Student: The target is FlgB, a flagellar basal body rod protein from Deltaproteobacteria.

Its sequence is: MKTDFTVSVLAKAMNLRLQKHSAIASNLANADTPGFRPRSVSFEESLQQAVERRDTRQLGGLQARIEITDDGVPRLDGNSVSVDKQMAEMTENSTVYSATAEFLRRKLGMIKRVIE

The starting binder is a nanobody: QVQLQESGGGLVQPGGSLRLSCAASGSTSSILVNGWYRQAPGKQRELVAAIFDDGSTDYADSVKGRFTISRDNAKNTVYLQMNSLKPEDTAVYYCTAFIRRRLLLYWGQGTQVTVSS

A model of the two together, with the target as the first chain:
Amino acid sequence: MKTDFTVSVLAKAMNLRLQKHSAIASNLANADTPGFRPRSVSFEESLQQAVERRDTRQLGGLQARIEITDDGVPRLDGNSVSVDKQMAEMTENSTVYSATAEFLRRKLGMIKRVIE
Amino acid sequence: QVQLQESGGGLVQPGGSLRLSCAASGSTSSILVNGWYRQAPGKQRELVAAIFDDGSTDYADSVKGRFTISRDNAKNTVYLQMNSLKPEDTAVYYCTAFIRRRLLLYWGQGTQVTVSS
């Protein structure tokens, strides 16, 4: 069975949203840890290339990168986590995950009907 | 980076028709799927219709045969034609666009549809 491009993109998106959720949870857990700097999830530059080429194999092999990105000016203990920002991102991430999962579910249903 | 603006909502009698529009602006070249969601008071938001970049469409069972999603790529606009409207279709309707380039989902601000005699 050939891997559908749309399914591959939506599945990758869900995987990355799970990794982002984990990073946000870690940032929140370390909101009082001296010197802690928040982590974020970013995509490799080759993501755009794989998407433009519609290359499902390249897309499936891509991994997210964990980057350190300050939320703002570090506090006196060197911690730069903003709880308000991280909570807002967690809510946004959950919303995007749920909607992406629904699109994936619908696309998979359409493919199953065609295969029969 | 992508902005979605709904229009076409309003008050309509049962059995009537409305056509919702969702105009997209900004970096719209990589839309993978457009969708229409609706949320009635006290209910969870539900996906009503979707149109994928290959032109394929899917609908919630409650609207099949009555609603049609379509897209005009030249205008970057998605439509939801709603026929044979029922009071249970009363909701705020939201359009969405999933952008494959950044794996991001965008939402419009919503448009009210009220079906009442």

Where does it sit?

Tutor: On a mostly helical surface, where hydrophobic target residues such as V9, L10, F43, V51 and F103 are accompanied by basic R17, R106, K107 and R113. Every structure and binding effect here is computed by prediction, not measured. Numbering is sequential along each chain, without an antibody scheme. We compare each variant with the baseline, the best design so far.

Student: What does A50L/S56A/R102L do?

Tutor: Predicted binding is unchanged, so the baseline stays. In CDR2, L50 reaches target R106 as well as F103, while A56 trades a hydrogen bond to target K107 for contact with M110. L102 in CDR3 only grazes the target. Gains and losses may cancel.

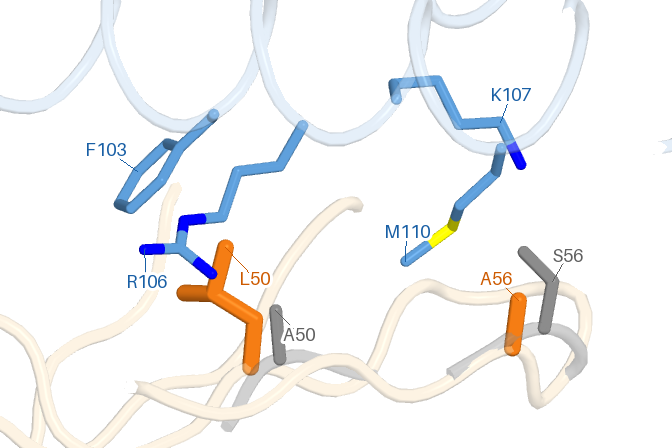
A50L and S56A, with old side chains gray and new ones orange, beside target F103, R106, K107 and M110 in blue. In every panel, a dashed line is a polar contact in that particular model; the text counts only contacts that most of the models share.

Student: And L32D, in CDR1?

Tutor: It ranks worse. Leucine lies against target T6, V9 and L10, whereas aspartate just brushes V9. Losing that hydrophobic cover probably costs this baseline something.

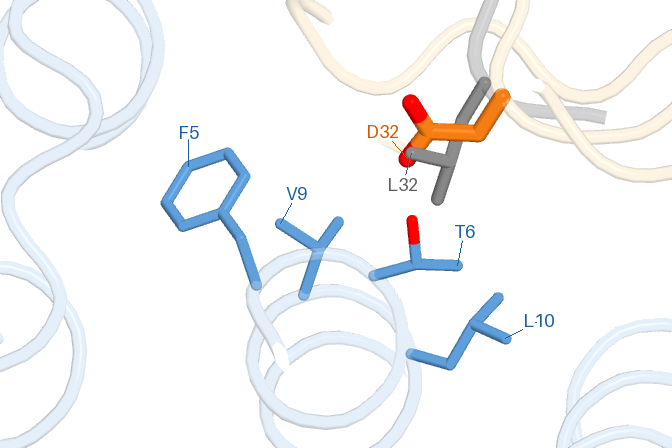
L32D beside target F5, T6, V9 and L10.

Student: What about F52T, in CDR2?

Tutor: Predicted binding is greatly reduced. The phenylalanine rests against target T6, K107 and M110, and with threonine the binder cannot be placed reliably. That suggests the large ring is an anchor.

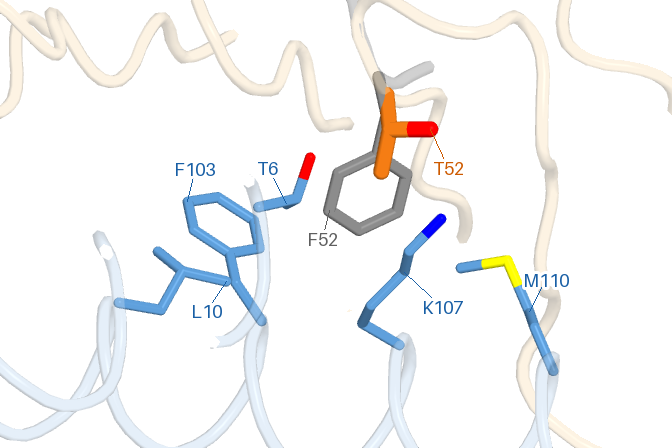
F52T with target T6, F103, K107 and M110.

Student: How does V33I/F98Y/R100Y fare?

Tutor: It ranks better and becomes the baseline. I33 in CDR1 adds target L10 to its contact with F103. In CDR3, Y98 keeps target L10, gives up A13, and gains F103 and a hydrogen bond to T100. Y100 still meets target V51 but removes a positive charge near target R54. Each change is plausible, but none can be credited alone.

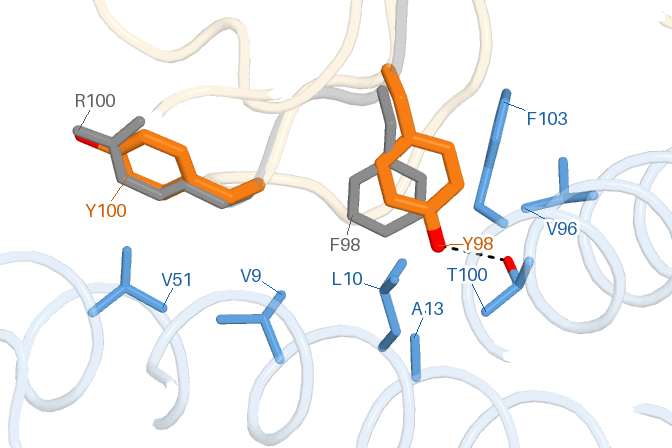
F98Y and R100Y with target L10, V51, T100 and F103.

Student: What happens with L103Y, in CDR3?

Tutor: The predicted effect is negative. Leucine nestles against target A13, F43 and L47, with a backbone hydrogen bond to R17. Tyrosine keeps these and adds target V9 and L16, but binder Y37 loses target F103. Perhaps the bulkier ring disturbs the fit.

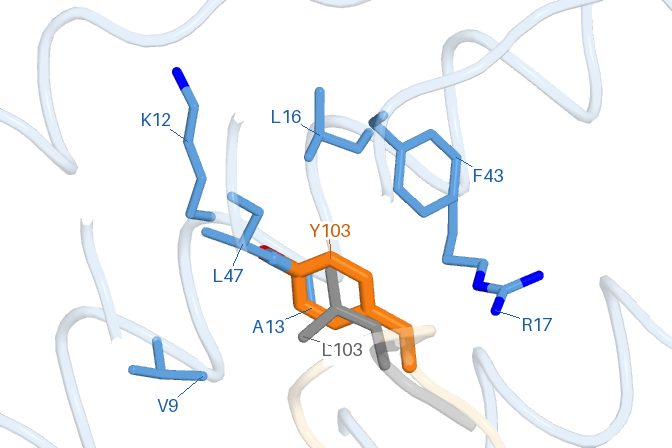
L103Y among target V9, A13, L16, R17, F43 and L47.

Student: And L32F/Y59R/L104Y?

Tutor: It ranks about the same and is not kept. Y104 hydrogen-bonds to target E92 and touches V96, where leucine made little contact. However, F32 loses target F5, and R59 loses a backbone hydrogen bond to target R106, so the mutations may offset each other.

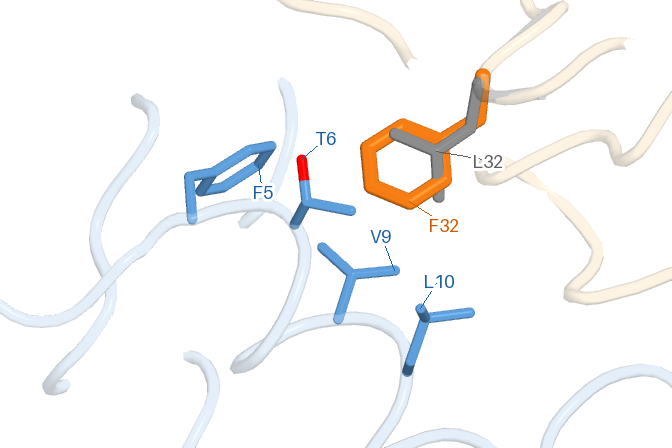
L32F beside target F5, T6, V9 and L10.

Student: What does Y100F do?

Tutor: Predicted binding is reduced. The ring still meets target V51 and adds V9, so the contacts don't explain it. The tyrosine hydroxyl may suit a partly exposed position.

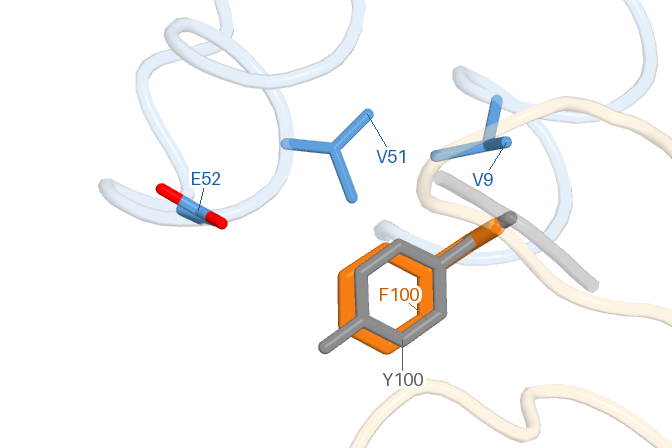
Y100F near target V9, V51 and E52.

Student: How about L104K, in CDR3?

Tutor: Predicted binding is improved, and K104 joins the baseline. Both side chains only skim target R17 and E92, so no new contact accounts for the gain. Attraction between the lysine and the acidic E92 is one possibility.

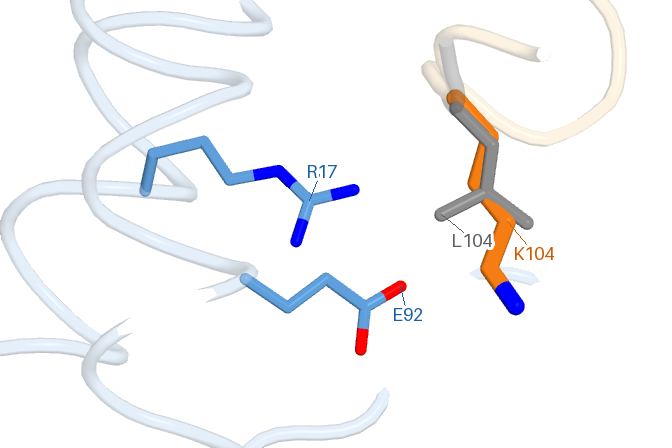
L104K near target R17 and E92.

Student: What does L32D do on this baseline?

Tutor: The predicted effect is positive, and the mutation is carried forward. Leucine touched target F5, T6, V9 and L10, while aspartate has no lasting partner. Elsewhere, binder F52 exchanges target T6 for F103, R101 gains target Q48, and the backbone hydrogen bond to target R106 passes from binder Y59 to binder L47. The same mutation ranked worse earlier, so the intervening changes may have made the leucine dispensable and allowed this adjustment.

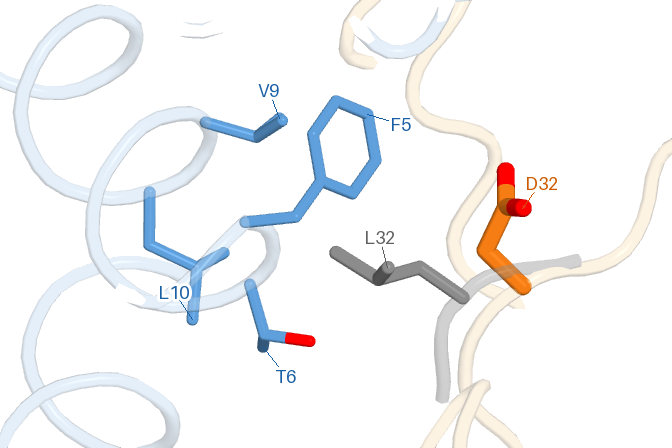
L32D with target F5, T6, V9 and L10.

Student: And the reversal, K104L?

Tutor: Predicted binding is unchanged, so K104 stays. In this baseline the lysine forms a salt bridge with target E92, which leucine hardly reaches. Losing it has no clear cost, so the lysine's benefit seems to depend on context.

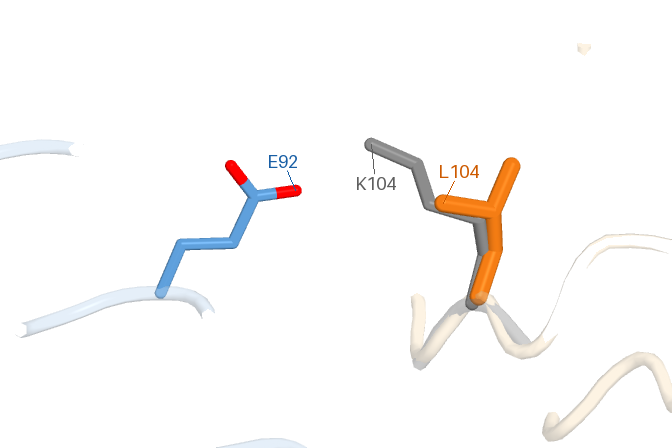
K104L beside target E92.

Student: What comes of I33M/F52M/R101E?

Tutor: It ranks worse, and the binder shifts on the target. M33 leaves target L10 for A99 and E102, M52 loses target K107 and M110, and E101 loses target Q48. The binder's framework L47 also comes away from target F103 and R106. Flexible methionines may hold the pose less well, though the charge reversal could contribute too.

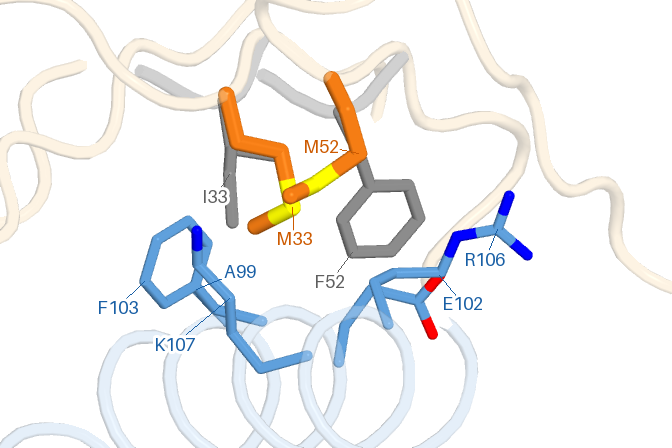
F52M and I33M, with the old binder laid onto the new pose, near target A99, E102, F103, R106 and K107.

Student: What about D54N, in CDR2?

Tutor: The predicted effect is neutral, and D54 stays. Aspartate pairs with target K107 but also sits near the acidic target D4. Asparagine removes both attraction and repulsion, which may balance. Meanwhile binder S56 loses its hydrogen bond to K107, while Y100 and R102 gain polar contacts with target T6 and E44.

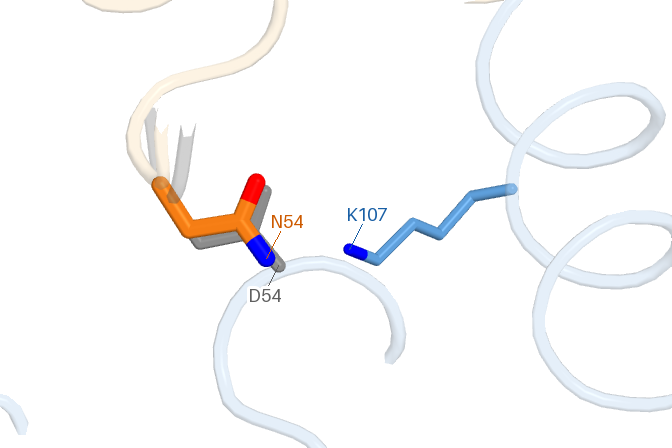
D54N beside target K107.

Student: And D58Y/L103E/K104R?

Tutor: It ranks far worse. Y58 hydrogen-bonds to target R106 but gives up the aspartate's salt bridges to R106 and R113. E103 pairs with target R17 yet brings charge into a hydrophobic patch, and R104 loses target E92. Binder L47 also lets go of R106. This variant alone cannot apportion the damage.

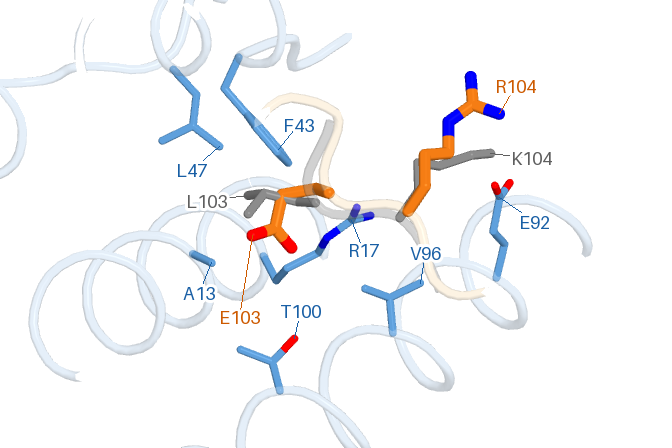
L103E and K104R with target A13, R17, F43, L47 and E92.

Student: How does Y98L/Y100F/L103M do?

Tutor: Predicted binding is reduced. L98 keeps target F103 but loses L10 and the hydrogen bond to T100. M103 gains target V9 but loses L16 and F43. F100 adds target T6, although that mutation ranked worse alone on an earlier baseline. A looser CDR3 fit is a reasonable inference.

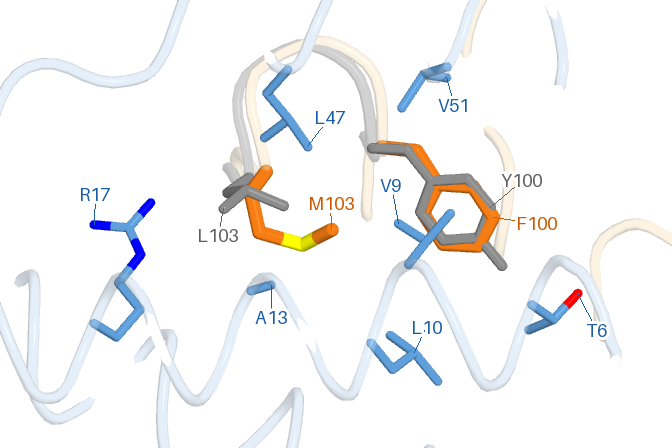
L103M and Y100F with target T6, V9, A13, L47 and V51.

Student: What about L103E by itself?

Tutor: It ranks worse. Glutamate gains the salt bridge to target R17 but loses L16, and binder Y98 fits less closely against target T100. The ion pair probably cannot repay placing a charge beside target A13, F43 and L47. The drop is smaller than with D58Y/L103E/K104R, suggesting that one or both of the other mutations added harm.

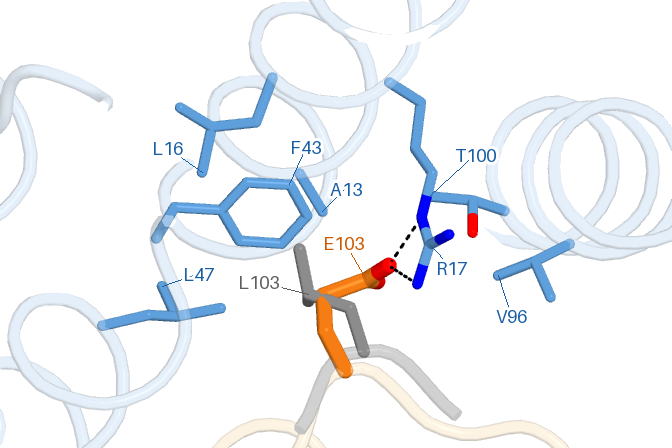
L103E among target A13, L16, R17, F43 and L47.

Student: And Y59E, in CDR2?

Tutor: It ranks about level with the baseline, which stays. Either side chain makes only glancing contact with target R106, so the new negative charge appears poorly placed to pair with it.

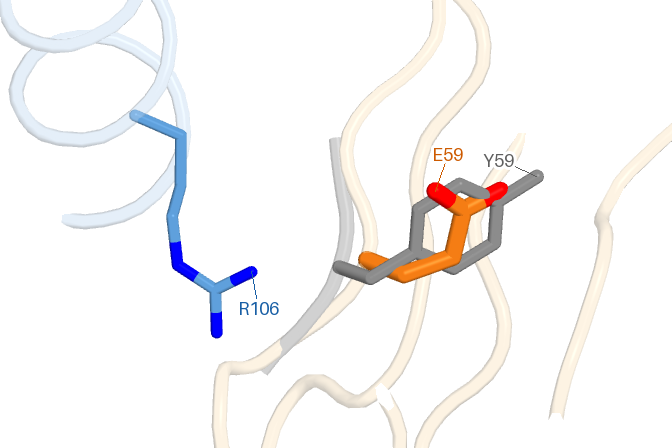
Y59E beside target R106.

Student: What does S56E do?

Tutor: Predicted binding is unchanged, and serine is retained. Its hydrogen bond to target K107 gives way to faint contact with K107 and M110, without a salt bridge. That hydrogen bond seems to matter little.

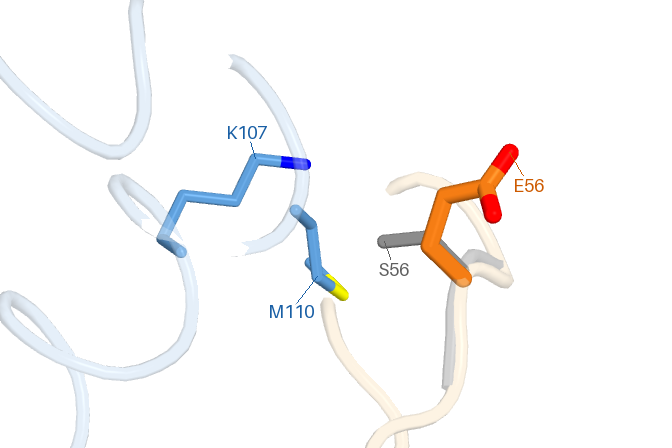
S56E near target K107 and M110.

Student: How does L103Y fare on the present baseline?

Tutor: The predicted effect is again negative. Tyrosine retains the leucine's partners, reaches target V51 and hydrogen-bonds to the backbone of target L47. Those contacts don't explain the loss, though the patch may accommodate leucine's shape more comfortably.

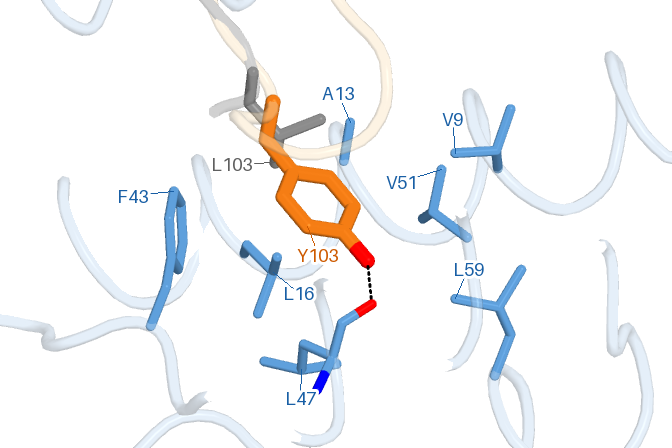
L103Y among target A13, L16, F43, L47 and V51.

Student: Which design is best overall?

Tutor: The one carrying L32D/V33I/F98Y/R100Y/L104K. It ranks far better than the start, and its interface is predicted with confidence.

Its sequence is: QVQLQESGGGLVQPGGSLRLSCAASGSTSSIDINGWYRQAPGKQRELVAAIFDDGSTDYADSVKGRFTISRDNAKNTVYLQMNSLKPEDTAVYYCTAYIYRRLKLYWGQGTQVTVSS

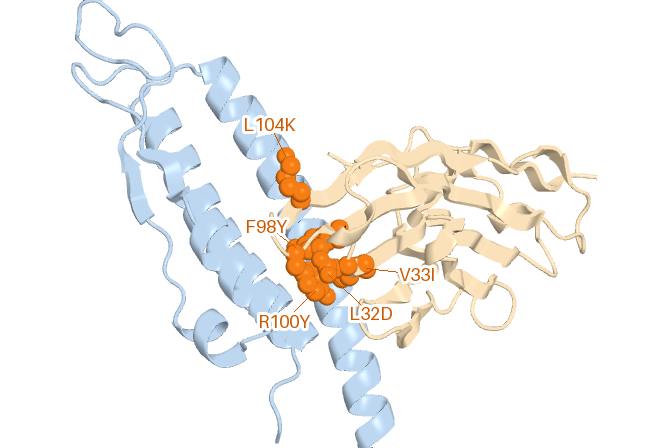
The whole final complex, with the target pale blue, the binder pale orange and side chains that differ from the start as orange spheres.

Student: So what does this target want from a binder?

Tutor: The predictions favor a closely fitted hydrophobic center. Binder I33, L47, A50, F52 and Y98 gather around target F103, with the F52 ring also covering K107 and M110. In CDR3, they favor tyrosine at 98, which hydrogen-bonds to target T100, tyrosine over phenylalanine at 100, and leucine at 103 against target A13, L16, F43 and L47. The gain from I33, Y98 and Y100 belongs to them as a group.

Around that center, the favored design matches charges: binder D58 with target R106 and R113, D53 with target R54, D54 with target K107, and K104 with target E92. D58 looks worth keeping, although it is never changed alone, while binder positions 54, 56 and 59 tolerate the substitutions tried.

The predictions argue against shrinking binder F52 to threonine or putting glutamate or tyrosine at 103, even when a new bond appears. At binder position 32, they favor aspartate only on the later baseline, so judge each mutation in the design that will carry it.